# Shaping a minibinder against a SAWADEE domain protein

Our target is a SAWADEE domain-containing protein from Pentapetalae, a group of flowering plants. The sequence may cover just one domain.

Target: MEAKSSRDSSWYDVGSFLNHRVTANGEFEARVRFTGFDRSHDEWINVKSSIRERSIPLVESECHLIEVGDLVLCYRKIGDSELYYDAHIVQIERKLHDIQGCKCSFQVLYDHDNDEETVVLSKLCRRSQ

We begin with a helical minibinder of 82 residues.

Starting binder: HRRKREDIRAIRNYLKVLLALREFIKRLRRRRRRNRRRNAGRDKEKKEGKGGEDEDEIDEQLRNIEKMIAKLKKELRELEAQ

A model of the two together, with the target as the first chain:
């Protein structure tokens, strides 16, 4: 499982559930311990919108699975922080792969801030089926 | 077609997370039942008090999550039959 933190909108691995509750609106929430973080980073997270099955890192042979309009999880390094954001594919420049691997370029639009970036396949994770 | 597939995927994802959460709550209930059995041997009395009250709360929580799981399974079956 992975969960989206309200602090930075990045997705992190769920280490464990600690508790659960139902909000006044009838929505389920879980108290989450993130993998690699201590209790000071625990959060109440909405189950329906912000907890999901773990995204799957793409390998070279899966390049063709990505299409314009797809929701992906995209690795982004900001300073020393390694973050994973939801983004939609807006354009793909496809190229023949060579001995060094996939040469395709993927233009993504980040959901949380509407920023755009061109990335290589190794920065992308696909949603589970 | 596309909208329908996205709705099905969303329901499947939500259902998967709720099933994982249900298993977590069941583990909490089993642990509390074991702890009460161990402590009950000391007193040789009824298993009443704070531990019983906590287990009633967990049972209510399990009923609520089972109700949502059943609802989502029904919605999923209806969408897949169309």

The site spans target strands carrying Phe17 to His20, Val22 and Phe28, and loops carrying Met1, Val47 to Glu53 and the chain's end. The binder's first helix lies across both, while its second faces His20 and Phe28. Every structure and binding effect I describe comes from a computer model, with nothing measured.

## The face of the first helix

We open with K16R. Carrying it, the binder forms a predicted interaction with the target that matches that of the running best, our starting design. Arginine, like lysine, forms a salt bridge with the target's Glu53 and a hydrogen bond to its Gln129 backbone. One long, positive side chain seems to stand in for another, and lysine stays.

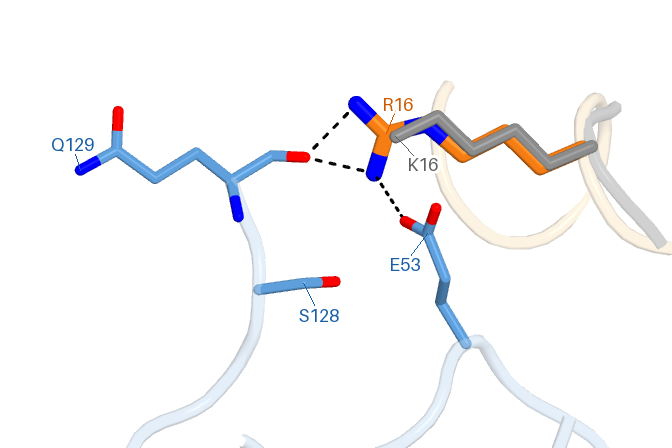
K16R near the target's Glu53, Ser128 and Gln129, with the old side chain gray, the new one orange and target residues blue. In every panel, a dashed line is a polar contact in that particular model; some don't hold up in repeat predictions, and the text doesn't count them.

Round two is L18I. Put simply, it makes the modelled binder stick less tightly. Leucine rests against the target's Phe28; isoleucine does too, and also reaches Val47. Both are hydrophobic, so I suspect shape: branching next to the backbone may fit less comfortably here. We keep leucine.

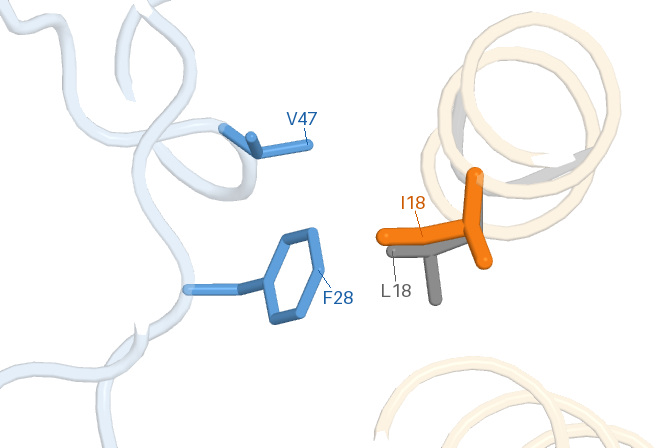
L18I beside the target's Phe28 and Val47.

The way I read the prediction, L21M is a loss for binding. Leucine only grazes the target's Phe17, His20, Ala30 and Val47, whereas methionine presses against them. Meanwhile, the binder's Asn13 loses its packing against target Arg52. Perhaps filling this space disturbs the helix farther along, and we leave methionine behind.

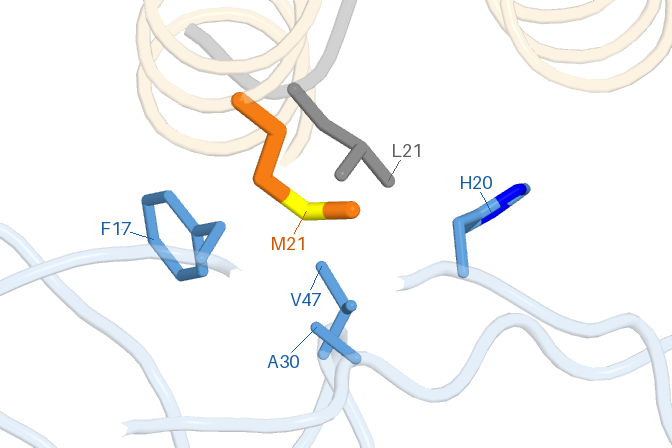
L21M among the target's Phe17, His20, Ala30 and Val47.

Introduced into this binder, F24V is a predicted setback. Phenylalanine covers the target's Phe17, Leu18 and Asn19, but valine reaches only Phe17. Binder Asn13 gains a hydrogen bond to the target's Ile51 backbone, while binder Lys16 loses its bond to Gln129. Valine is probably too small to cover this strand, so the ring stays.

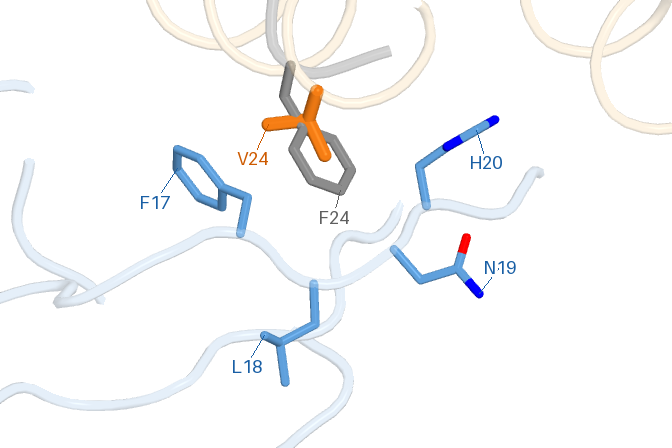
F24V against the target's Phe17, Leu18, Asn19 and His20.

The V17T substitution spares predicted affinity. Valine nestles among the target's Met1, Val47, Ile51 and Arg52. Threonine keeps Val47 and Ile51 and hydrogen-bonds to the Ile51 backbone, though binder Lys16 again lets go of Gln129. A similar shape and a satisfied hydroxyl may offset the losses. With nothing gained overall, valine remains.

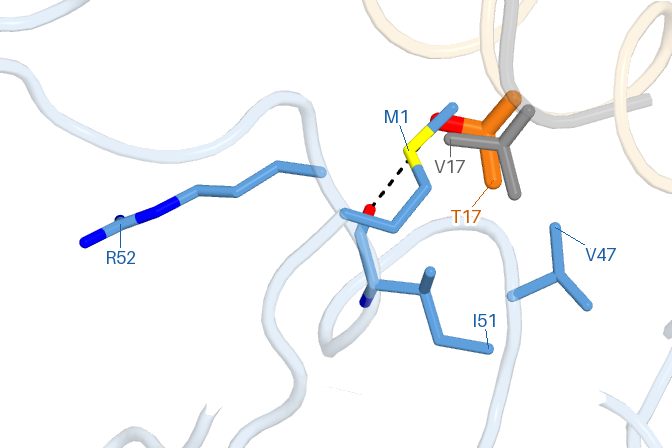
V17T among the target's Met1, Val47, Ile51 and Arg52.

Carrying N13H, the binder forms a weaker predicted interaction than the running best. Asparagine leans on the target's Arg52 and hydrogen-bonds to its Glu53 backbone. Histidine trades both for a bond to the Ser128 backbone. Its ring may not fit where the small amide does, so we retain asparagine.

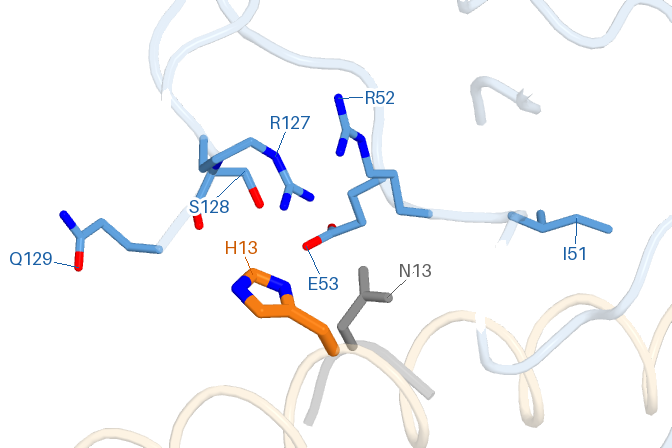
N13H near the target's Ile51 to Glu53 and Arg127 to Gln129.

## Facing the target's His20 and Phe28

On the second helix, we try I65A. Put simply, the modelled grip loosens. Isoleucine packs against the target's Phe28, while alanine merely brushes His20, and binder Lys16 loses its bond to Gln129. A methyl group is presumably too little to cover Phe28, and we keep isoleucine.

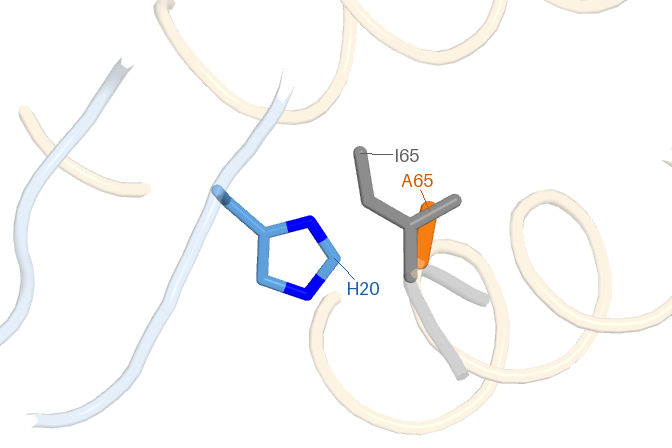
I65A near the target's His20, with the old binder overlaid on the new pose.

The way I see it, I25Q is a non-event for predicted binding. Isoleucine sits against the target's His20, whereas glutamine only skims its Leu18. The binder also shifts, gaining contacts such as its Tyr14 with target Phe28 and losing others, including its Asn13 with target Arg52. These changes may cancel out, and the starting design remains our running best.

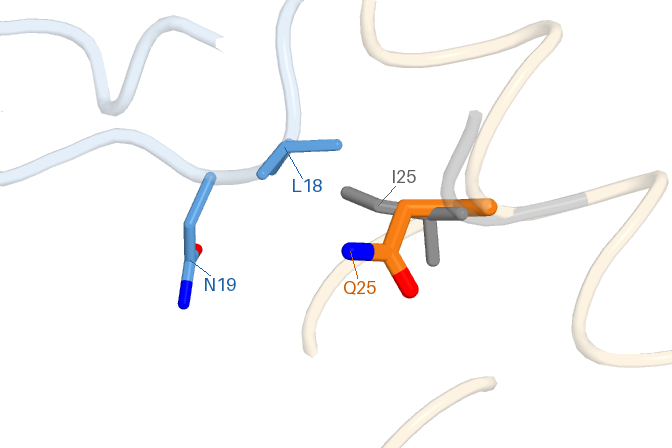
I25Q near the target's Leu18 and Asn19, with the old binder overlaid on the new pose.

Introduced into this binder, N64K is a predicted improvement. Asparagine scarcely reaches the target's Phe28, but lysine lies against it. Lysine has a long hydrocarbon stem, which can plausibly cover the ring while its charged tip stays in water. We carry N64K forward as the running best.

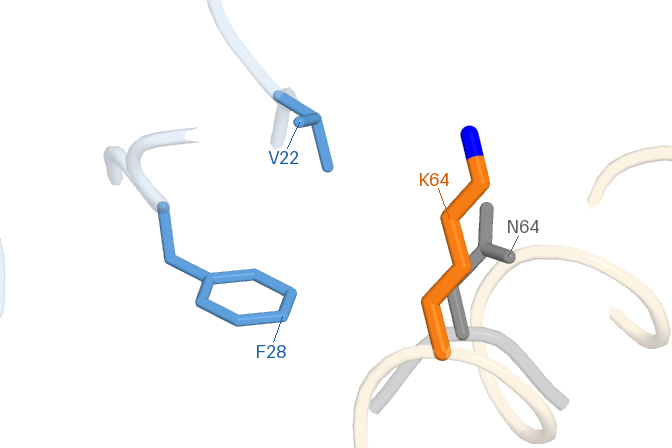
N64K beside the target's Val22 and Phe28.

## The hydrophobic middle of the interface

The V17L substitution severely compromises predicted affinity. Leucine keeps valine's contacts with the target's Met1, Val47 and Ile51, but loses Arg52. The binder's Asn13 also parts from Arg52 and the Glu53 backbone. Since threonine is tolerated, I infer that this spot needs a compact side chain and that leucine pushes the loop away. Valine stays.

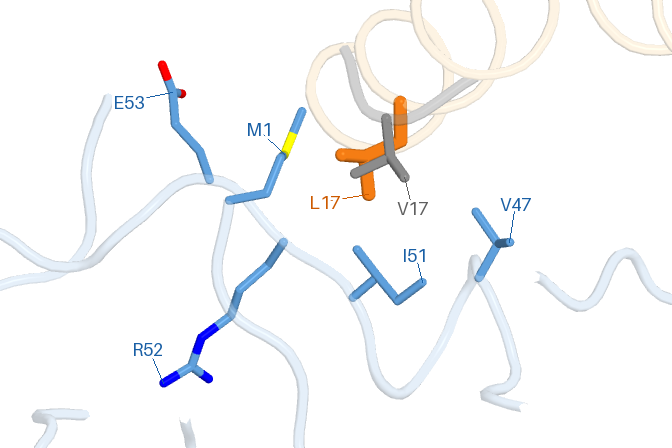
V17L among the target's Met1, Val47, Ile51, Arg52 and Glu53.

Carrying I65F, the binder is predicted to hold the target about as well as the running best does. Phenylalanine, like isoleucine, meets the target's Phe28, and binder Leu21 now settles against target Ala30 and Val47. Recalling alanine, I take this position to need hydrophobic bulk, with some freedom of shape. We stay with isoleucine.

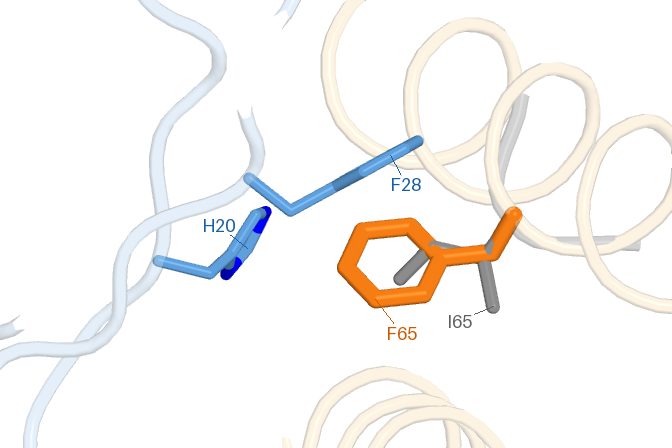
I65F beside the target's His20 and Phe28.

Next comes L18H, and put simply, the modelled binder sticks far less tightly. Histidine still touches the target's Phe28, as leucine does, while packing against target His20 passes from binder Gln61 to Ile65. These contacts hardly explain so large a drop. Burying a polar ring may be costly, and since isoleucine also falls short, both shape and hydrophobicity seem to favor keeping leucine.

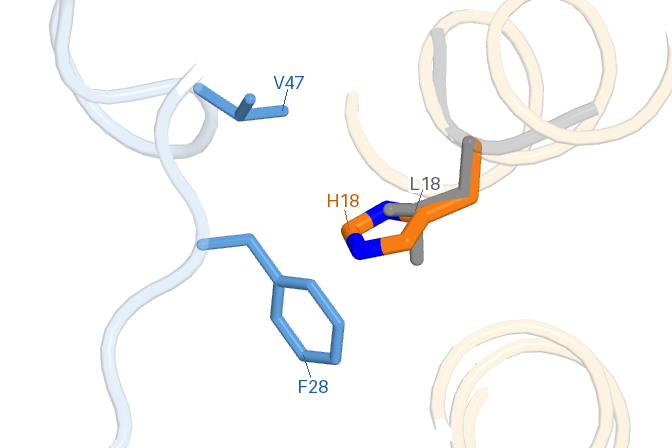
L18H beside the target's Phe28 and Val47.

As I read the model, F24Y is a heavy loss for binding. Tyrosine keeps phenylalanine's packing on the target's Phe17 and Asn19, swaps Leu18 for His20, and hydrogen-bonds to the backbone of Leu18 and Asn19. Accommodating the hydroxyl may pull the ring from its preferred seat. With valine also weaker, we hold on to phenylalanine.

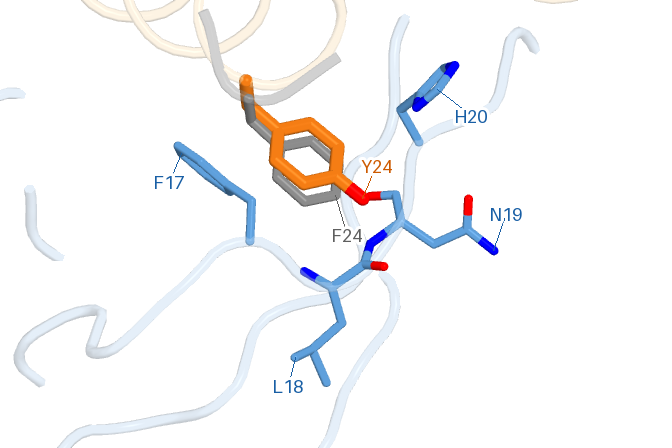
F24Y against the target's Phe17, Leu18, Asn19 and His20.

## Around the edges of the site

Introduced again, now alongside Lys64, K16R is a predicted improvement. Arginine preserves lysine's links to the target's Glu53 and Gln129 and adds a hydrogen bond to Ser128. Its broad, charged head can serve several partners, which may explain the gain. The same substitution is neutral in round one, where that bond is absent, so context seems to matter. The running best now carries K16R/N64K.

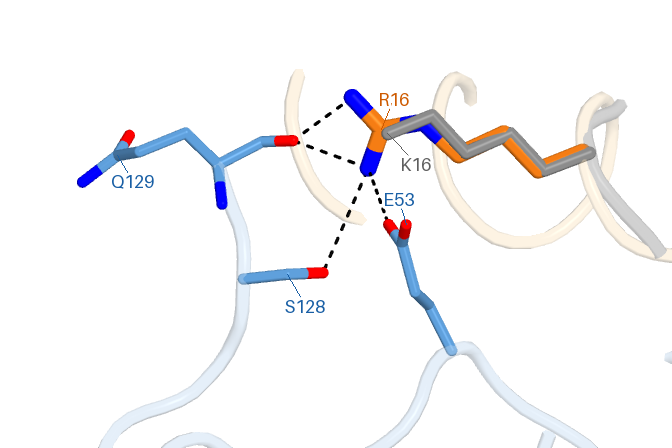
K16R near the target's Glu53, Ser128 and Gln129.

The N13T substitution compromises predicted affinity. In the current running best, asparagine hydrogen-bonds to the target's Ser128; threonine gives this up and rests on Arg52. Taken with histidine, this suggests that asparagine's particular reach and bonding geometry suit these loops, so it stays.

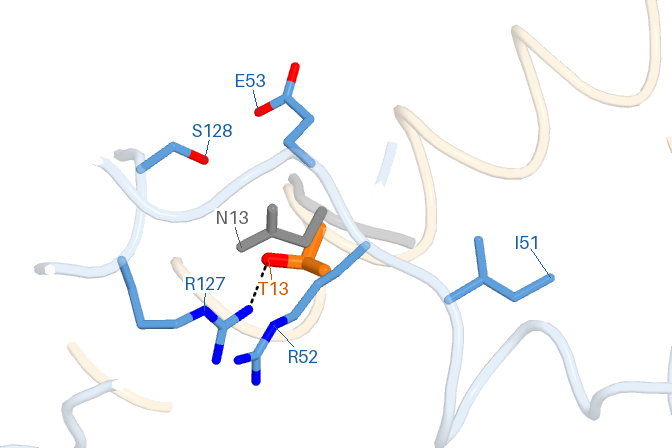
N13T near the target's Ile51 to Glu53, Arg127 and Ser128.

Carrying Q61D, the binder forms a stronger predicted interaction than the running best. Aspartate keeps glutamine's hydrogen bond and packing with the target's His20, and also touches Val22. A shorter, negatively charged side chain may hold the histidine more snugly. We adopt it, giving K16R/Q61D/N64K.

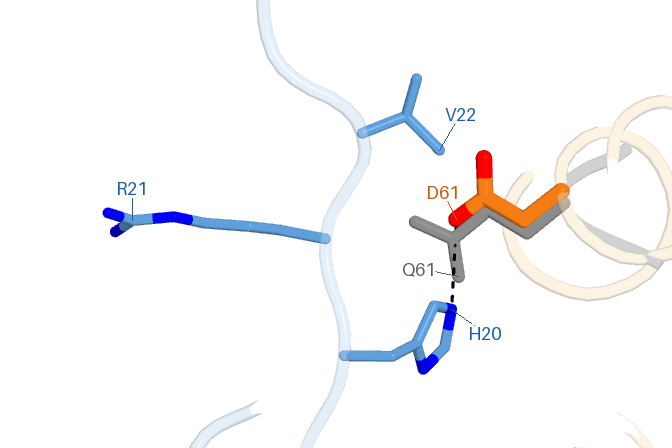
Q61D beside the target's His20, Arg21 and Val22.

Now I25N: put simply, it leaves the modelled binder much less tightly attached. Asparagine replaces isoleucine's packing on the target's His20 with a hydrogen bond. Binder Ala20 and Leu21 gain contact with target Phe17, but binder Arg16, Val17 and Lys64 lose their links to Gln129, Arg52 and Val22, respectively. Glutamine's earlier tolerance argues against polarity alone as the cause; the shorter amide may draw the helix into a poorer position. We keep isoleucine.

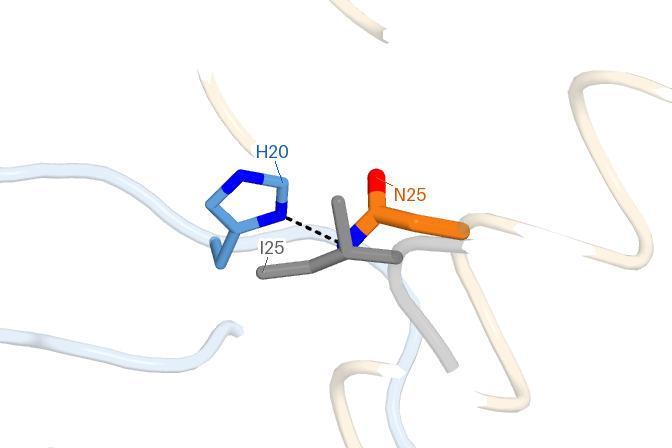
I25N beside the target's His20.

## The interface as a whole

The best design overall is K16R/Q61D/N64K. It is predicted to bind far better than the start, and the model is confident in its interface.

Final binder: HRRKREDIRAIRNYLRVLLALREFIKRLRRRRRRNRRRNAGRDKEKKEGKGGEDEDEIDEDLRKIEKMIAKLKKELRELEAQ

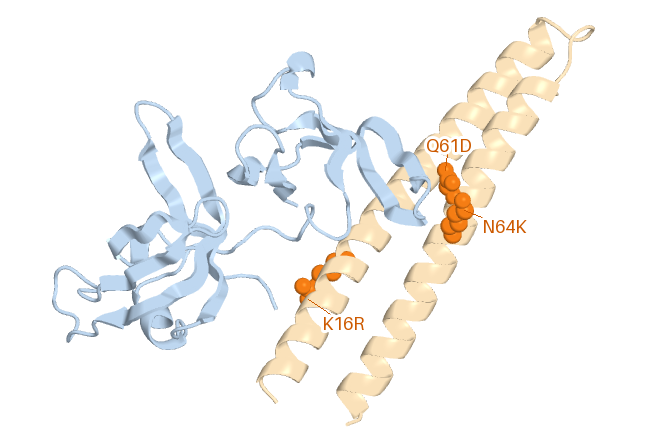
The final complex, with the target pale blue, the binder pale orange and the side chains that differ from the start as orange spheres.

So what does this target want? On the binder's first helix, the predictions favor closely fitted side chains: compact valine or threonine at 17, leucine at 18 and 21, phenylalanine at 24 and isoleucine at 25. Toward the target's loops, they favor asparagine at 13 and a positive charge at 16 facing Glu53, with arginine ahead once Lys64 is present. Binder Tyr14 and Met68 also contribute packing, though neither is varied here.

On the second helix, they favor aspartate at 61 against the target's His20, a long lysine at 64 across its Val22 and Phe28, and a sizeable hydrophobic residue at 65.

They argue against enlarging binder position 17, shrinking 24 or 65, and placing histidine at 18, tyrosine at 24 or asparagine at 25. In these models, an added contact or hydrogen bond is no guarantee of tighter binding, so judge each one by how the whole binder sits.